# Nanobody variants against a Paludibaculum DUF1801 domain-containing protein

Target sequence: MDKSTKSKSAVTSGSSAKPGSVEQWVARLSPEQQAIFAEVRDTVAQQAPAAAVLIKWGHPIWDSGGPFILFKPATHHVTLGFWHGTALPDPEGLLEGEGGSVRHIKLRVPGDLRKFPVDQWIQKVLALNAEVGDASKRK

Starting nanobody binder (numbered sequentially along the chain): QVQLQESGGGLVQPGGSLRLSCAASGSFSSISFMGWYRQAPGKQRELVAAIRRSGRKVYADSVKGRFTISRDNAKNTVYLQMNSLKPEDTAVYYCTALLRYDHGEYWGQGTQVTVSS

A model of the two together, with the target as the first chain:
Amino acid sequence: MDKSTKSKSAVTSGSSAKPGSVEQWVARLSPEQQAIFAEVRDTVAQQAPAAAVLIKWGHPIWDSGGPFILFKPATHHVTLGFWHGTALPDPEGLLEGEGGSVRHIKLRVPGDLRKFPVDQWIQKVLALNAEVGDASKRK
Amino acid sequence: QVQLQESGGGLVQPGGSLRLSCAASGSFSSISFMGWYRQAPGKQRELVAAIRRSGRKVYADSVKGRFTISRDNAKNTVYLQMNSLKPEDTAVYYCTALLRYDHGEYWGQGTQVTVSS
Repeated sequence: MDKSTKSKSAVTSGSSAKPGSVEQWVARLSPEQQAIFAEVRDTVAQQAPAAAVLIKWGHPIWDSGGPFILFKPATHHVTLGFWHGTALPDPEGLLEGEGGSVRHIKLRVPGDLRKFPVDQWIQKVLALNAEVGDASKRK
Repeated sequence: QVQLQESGGGLVQPGGSLRLSCAASGSFSSISFMGWYRQAPGKQRELVAAIRRSGRKVYADSVKGRFTISRDNAKNTVYLQMNSLKPEDTAVYYCTALLRYDHGEYWGQGTQVTVSS
């Protein structure tokens, strides 16, 4: 029988990954995308020093009282997603996305993060997580 | 839809200046930011400068103090004043615009800038 051990022996897909697994995941990116990841990581560390980063649903996700940033590479850019995206201050219309509450920006080269007020967005999403908790778990 | 048309590229000596223009035309409500990228042969594309709807400006470190981005909102046009040009600035310069309300990001066809003796 070719039934692997329920293939689901990795039954925790979507749950927290061990320390170091983010590094292994990042190492498979192009050099440009690795540099973008480092810029995001540094920015989050400055704004949210207590946040953890872990692989969930196949991608790095930053979590502090709930998920708040998703790092999703594509062929020609990185999509940087924000939980509570519909509640973030965006008078300039910089956030993209439709449907639920997640909104995103696209980062094409190192340095692109500087085009966006990510510091403000991180601070707001942290405040929302503290006030209302992890919306993904309560719905 | 939106079209972006660059102009103002050309050949210039080191230390010289050029002014690039990029006009947005078509059917859209407003633009969240406009900006410039460049790509030299065999190199990765890089951000040069961007200006947000608020007027806030962003520059690559390699061009700070030499390049100035500005915008004419009435004409939906962005400008890049490039001073003290160096051979390393030689590239195709591409205009980009992000449309407000998730209408996406648009790109021009590019204009060549060549800095050579």

All structures and effects on binding here are computational predictions, not measurements.

## Variant 1

Q: Which way does predicted affinity move when the starting binder, the first baseline, receives F33V+V58D?

A: Downward. In the binder's CDR1, Phe33 rests against target Leu94, Lys115 and Phe116, while the smaller valine reaches only Lys115. In CDR2, Asp58 touches target Arg114 as valine did, but forms no salt bridge. Binder Arg52 also loses its salt bridge to target Glu92. New CDR3 contacts apparently do not compensate, and the baseline stays.

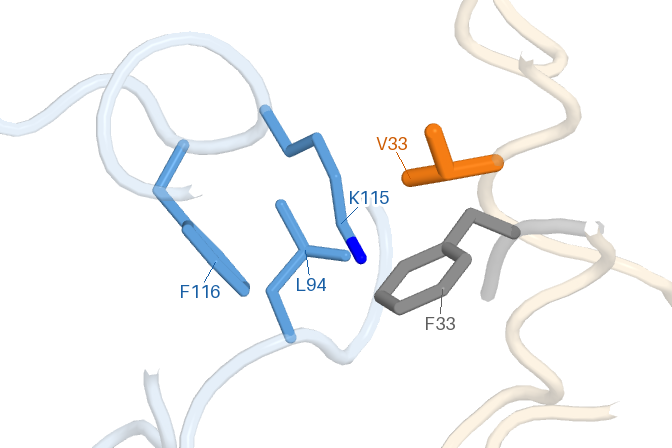
F33V beside target Leu94, Lys115 and Phe116, with the old side chain gray, the new one orange and target residues blue. Throughout, dashed lines are the polar contacts of just the one model drawn; some don't hold up in repeat predictions, and the text doesn't count them.

## Variant 2

Q: Is Y59S+Y101D a predicted gain, loss or wash?

A: A gain. Binder position 59, in CDR2, hydrogen-bonds to target Arg114 through its backbone, which serine can do as well as tyrosine. Position 101, in CDR3, has no lasting target contact before or after. The contacts do not explain the improvement, and neither replacement can be credited alone. Both enter the baseline.

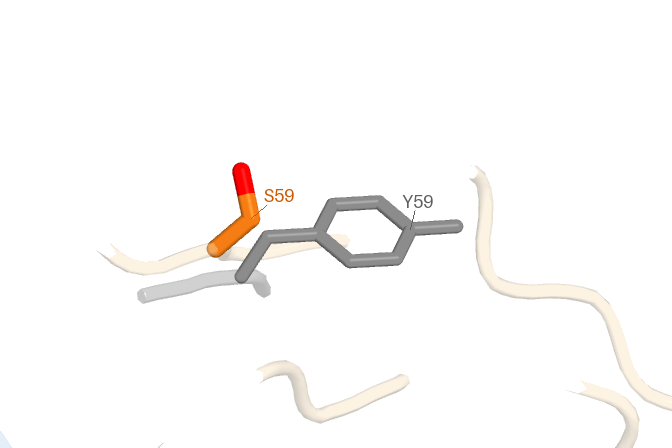
Y59S, with no target residue near enough to be drawn.

## Variant 3

Q: Is binding expected to get worse or better with R56S+V58D?

A: Much worse, most likely. Binder position 56, in CDR2, makes no steady contact as either residue. Asp58 forms a salt bridge with target Arg114 but gives up valine's contact with Lys115. The binder's Ser32 also loses a hydrogen bond to target Gly93, and its Phe33 leaves target Phe116. These losses may outweigh the charge pair, though they hardly explain so large a drop. The baseline stays.

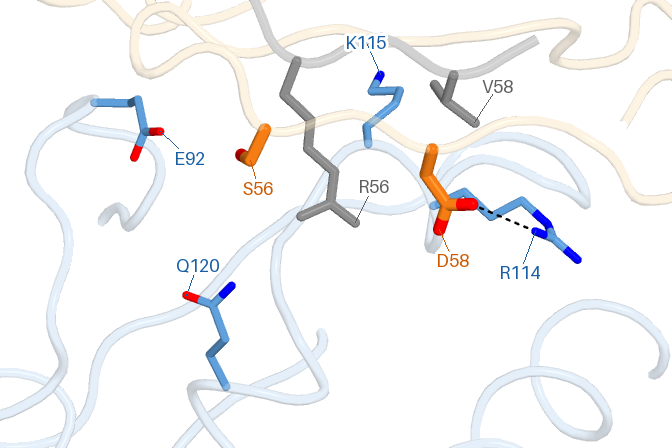
V58D and R56S with target Glu92, Arg114, Lys115 and Gln120.

## Variant 4

Q: Does S59H+H103L make the modelled association less stable?

A: Yes, much less, and no reliable binding arrangement emerges. In the baseline, CDR3 residue His103 hydrogen-bonds to the backbone of target Leu95 and lies against Glu96. A leucine side chain cannot make that bond. This is a plausible cause, since binder position 59 has already accommodated a ring, but His59 may contribute. Neither replacement is kept.

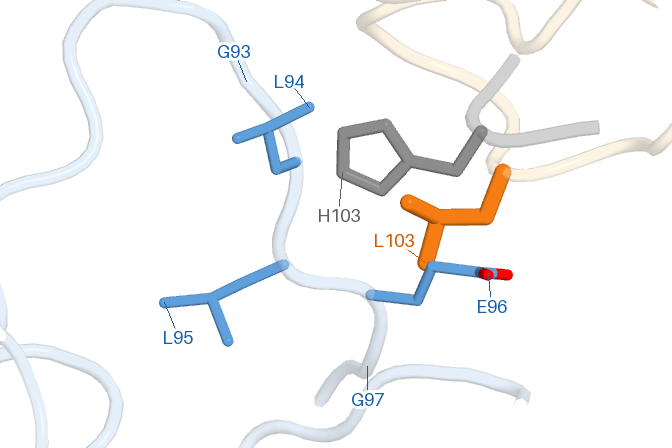
H103L overlaid on the baseline pose, beside target residues Gly93 to Gly97.

## Variant 5

Q: For L98G+H103W, what is the direction of any predicted change in binding?

A: Steeply downward, with the binder's placement left uncertain. Both replacements are in CDR3. Leu98 only grazes target Leu94 and Glu96, but glycine removes its side chain and may loosen the loop. Tryptophan may be too bulky to reproduce His103's bond to the target Leu95 backbone. The effects cannot be separated, and the baseline stays.

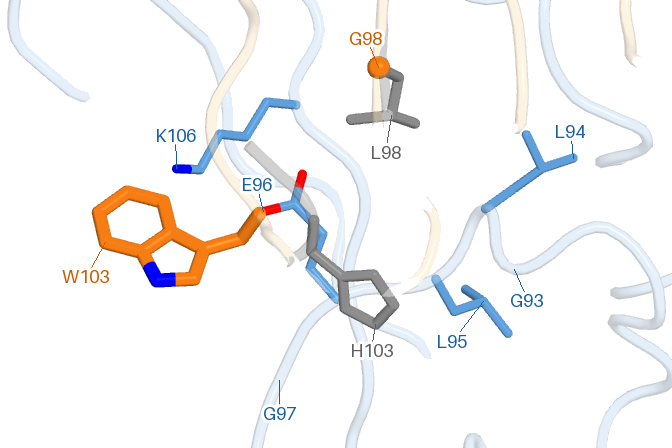
H103W and L98G overlaid on the baseline pose, with target Gly93 to Gly97 and Lys106.

## Variant 6

Q: What does F33V+S54Y do to predicted affinity?

A: It raises it. In CDR2, Tyr54 trades serine's side-chain hydrogen bond to target Glu92 for close contact with Pro91 and Glu92, keeping the backbone bond. Aromatic rings often sit well against proline. Val33 only brushes target Leu94 and Lys115, but binder Leu98 now meets target Phe116, and binder His103 bonds to the target Gly93 backbone.

F33V also appears in the weaker variant 1, so its effect may depend on its company. Both replacements join the baseline.

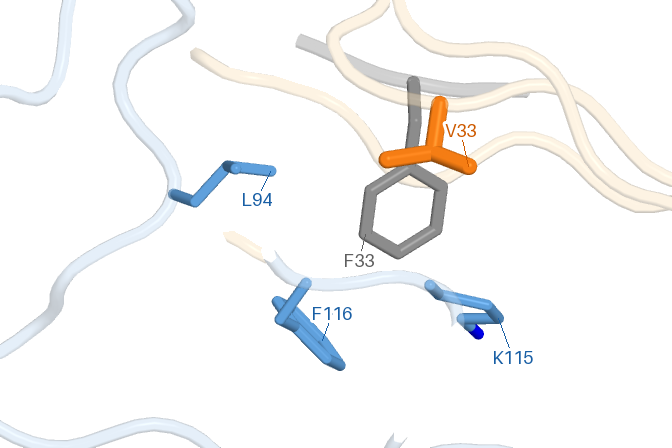
F33V beside target Leu94, Lys115 and Phe116.

## Variant 7

Q: Which way does computed affinity move with R56A+V58D?

A: Upward. Binder Asp58 keeps its contact with target Arg114 and adds a salt bridge, while Ala56, like the arginine before it, makes no steady contact. Binder Val33 settles against target Lys115, and framework Leu47 reaches target Gly111.

The charge pair is an appealing explanation, but it also forms in variant 3, which fares far worse. The different residue at 56, or the intervening replacements at 33 and 54, may decide whether it pays off. Both replacements are carried forward.

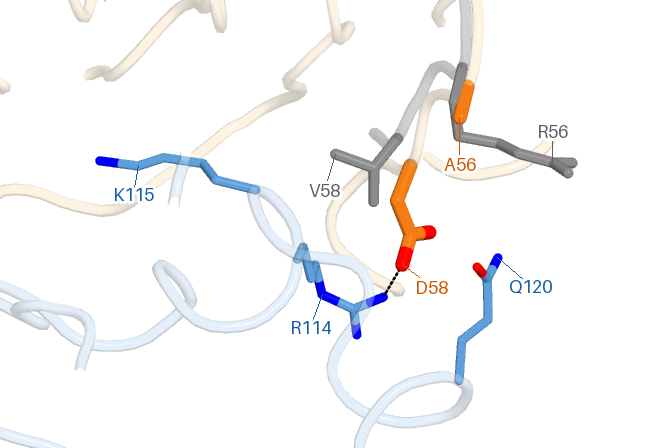
V58D and R56A with target Arg114, Lys115 and Gln120.

## Variant 8

Q: Does the prediction make A50R+R52M a gain, a loss or a wash?

A: A large loss, with no dependable model of the complex. In the baseline's CDR2, Ala50 sits against target Lys115, while Arg52 forms a salt bridge with target Glu92 and touches Pro117. Methionine cannot pair charges, and arginine at 50 would bring bulk and positive charge up to a lysine. Either could be responsible. The baseline stays.

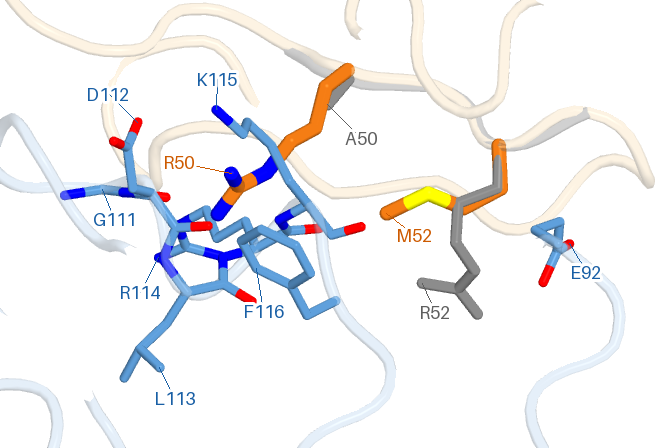
R52M and A50R overlaid on the baseline pose, with target Glu92 and Gly111 to Phe116.

## Variant 9

Q: Should we expect better or worse binding from D58Q+R100Q?

A: Worse, most likely. Neutral Gln58 still touches target Arg114 but has no salt bridge. In CDR3, Gln100 keeps contact with target Gly93 but loses arginine's hydrogen bonds to the backbone of Pro91 and Glu92. Arginine's long reach and hydrogen-bond donors probably suit those carbonyls. Both replacements remove polar interactions, and neither is kept.

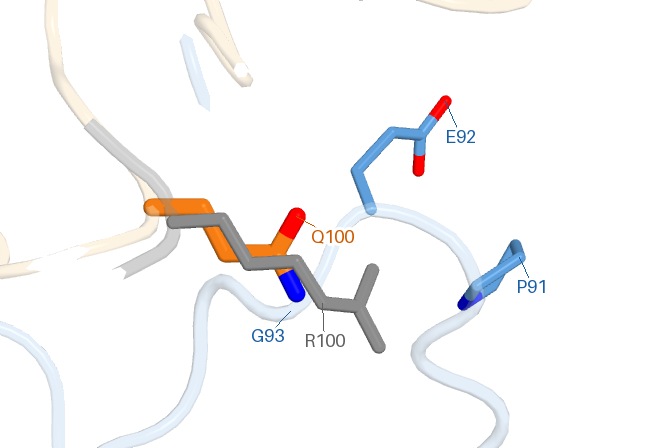
R100Q beside target Pro91, Glu92 and Gly93.

## Variant 10

Q: Is the association predicted to become less stable with R53S+Y54S?

A: No, stability is about the same. In CDR2, Arg53 only skims target Glu92, and Tyr54 lies against target Pro91 and Glu92. Each new serine hydrogen-bonds to Glu92 through both backbone and side chain. These bonds seem to balance the lost ring contact, so tyrosine does not appear essential. The baseline stays.

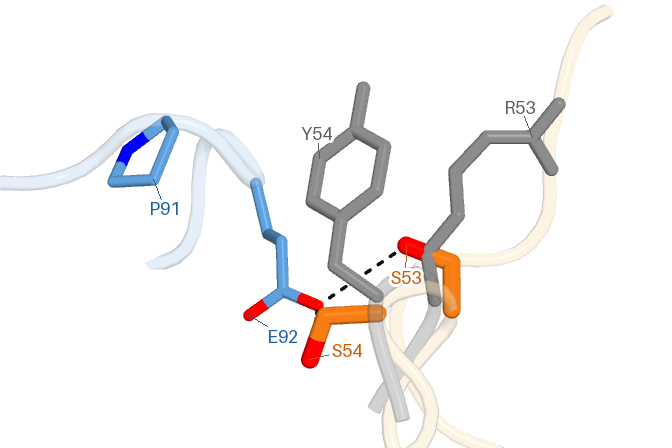
Y54S and R53S beside target Pro91 and Glu92.

## Variant 11

Q: In which direction, if any, does R52T+Y54N shift modelled binding?

A: Sharply downward, and the binder finds no trustworthy position. Threonine is too short and uncharged to replace Arg52's salt bridge with target Glu92, while asparagine removes the ring lying against target Pro91. Variant 10 tolerates a small polar residue at binder position 54, so suspicion falls mainly on R52T. Neither replacement is kept.

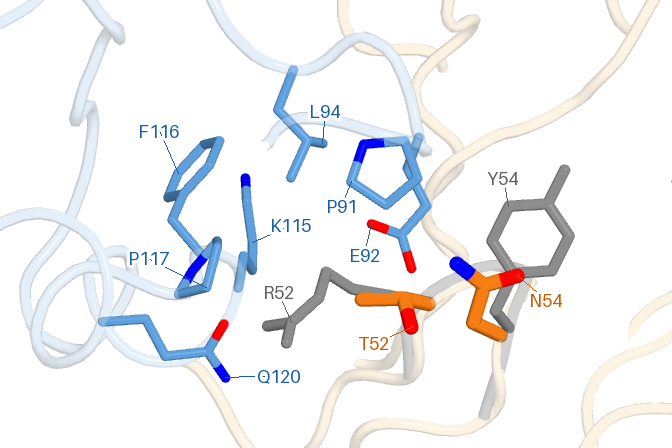
R52T and Y54N overlaid on the baseline pose, with target residues including Pro91, Glu92 and Pro117.

## Variant 12

Q: What effect does R52Y+E105D have on expected affinity?

A: It lowers it greatly, leaving the binding geometry unresolved. Tyrosine at binder position 52 offers bulk but no positive charge for target Glu92. In the baseline's CDR3, Glu105 forms a salt bridge with target Lys115, and the shorter aspartate may not reach. Charge pairs on both sides of the site are thus at risk. The baseline stays.

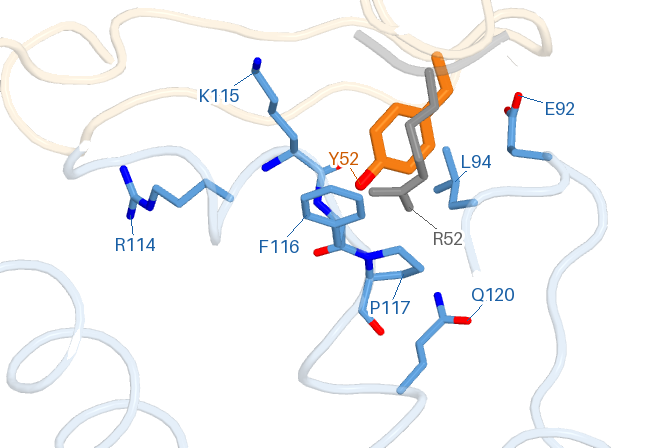
R52Y with target residues including Glu92, Lys115 and Pro117.

## Variant 13

Q: Where does predicted affinity go with S32T+A50I?

A: Downward. In CDR1, Ser32 hydrogen-bonds to the backbone of target Glu92, whereas Thr32 rests against Leu94 instead. Ile50 touches target Arg114 as well as Lys115, but framework residues Tyr37 and Leu47 lose, respectively, a hydrogen bond and a contact with that lysine. The added bulk may disturb how Lys115 is seated. Neither replacement is kept.

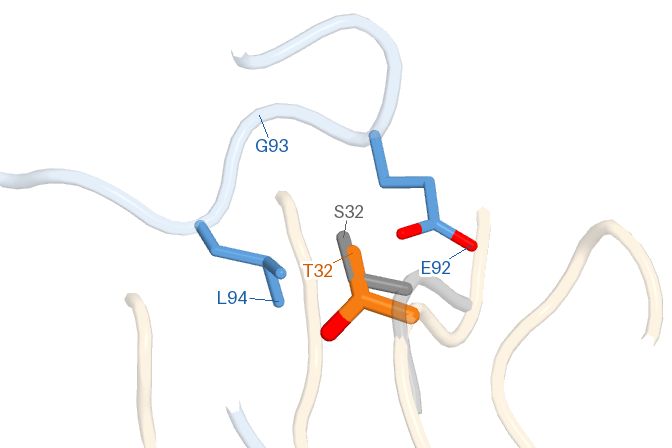
S32T beside target Glu92, Gly93 and Leu94.

## Variant 14

Q: Is R52Y+S59Y computed to be a gain, a loss or a wash?

A: A large loss, again without a credible bound arrangement. Binder Tyr59 restores the starting residue, which makes the same backbone bond to target Arg114 as serine. The likelier cause is therefore the removal of Arg52, with its salt bridge to target Glu92 and its contact with Pro117. The baseline stays.

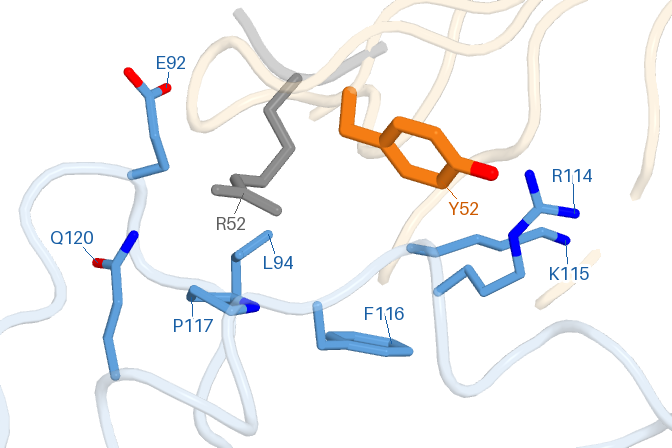
R52Y with target residues including Glu92, Phe116 and Pro117.

## Variant 15

Q: Does predicted binding get better or worse with R53P+D58Y?

A: Worse, most likely. Binder Tyr58 lies against target Arg114 but cannot supply aspartate's salt bridge. Binder Pro53 makes fuller contact with target Glu92 than arginine did, yet binder Ser32 loses its hold on that glutamate, perhaps because proline constrains the neighbouring CDR2 loop. Neither replacement is kept.

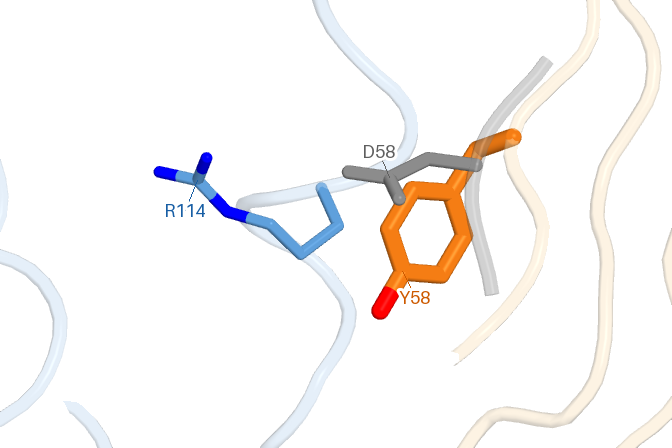
D58Y beside target Arg114.

## Variant 16

Q: Does Y54E+D58E make the computed association less stable?

A: Yes, much less. Binder Glu54 makes a backbone hydrogen bond to target Glu92, but it loses the Pro91 contact and brings negative charges together. Binder Glu58 keeps the salt bridge to target Arg114, though not aspartate's close fit against it. Repulsion at 54 is the likelier cause, but the longer side chain at 58 may contribute. The baseline stays.

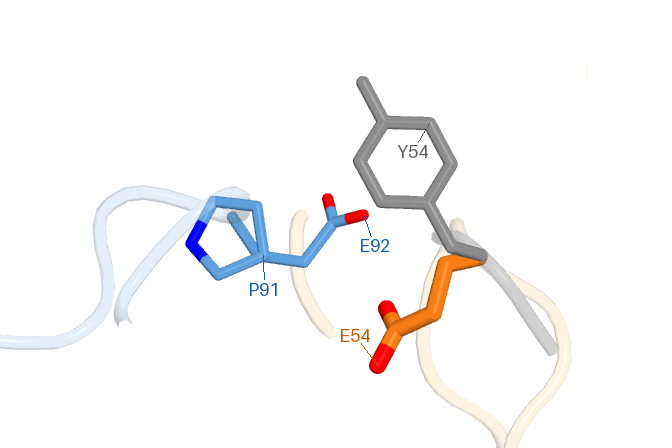
Y54E beside target Pro91 and Glu92.

## What the predictions favor for this target

The best design is variant 7, which carries F33V+S54Y+R56A+V58D+Y59S+Y101D and is predicted to bind far better than the start.

Final sequence: QVQLQESGGGLVQPGGSLRLSCAASGSFSSISVMGWYRQAPGKQRELVAAIRRYGAKDSADSVKGRFTISRDNAKNTVYLQMNSLKPEDTAVYYCTALLRDDHGEYWGQGTQVTVSS

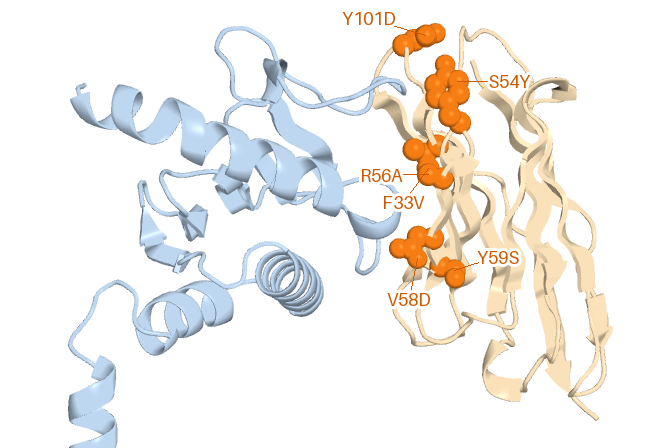
The final complex, with the target pale blue, the binder pale orange and side chains that differ from the start as orange spheres.

Because the replacements come in pairs, preferences at single positions are inferences.

Along the target's loop from Pro91 to Glu96, the predictions favor positive charge and hydrogen-bond donors. Binder Arg52 pairs with Glu92, while Ser32, Arg100 and His103 bond to the loop's backbone. Every variant that replaces Arg52 or His103 fares far worse. Binder position 54 can offer either a tyrosine ring or, alongside Ser53, a serine hydroxyl.

At the target's helical Arg114 and Lys115, the predictions favor acidic partners: binder Asp58 and framework Asp61 for the arginine, and Glu105 for the lysine. Asp58 appears helpful only in the right surroundings. Binder Val33, Leu47 and the small Ala50 nestle around Lys115, Tyr37 hydrogen-bonds to it and to target Asp112, and Leu98 covers target Phe116.

The predictions argue against an acid at binder position 54, bulk at 50, and giving up the polar interactions at 32, 52, 100 and 103, or the one at 58 once it is established.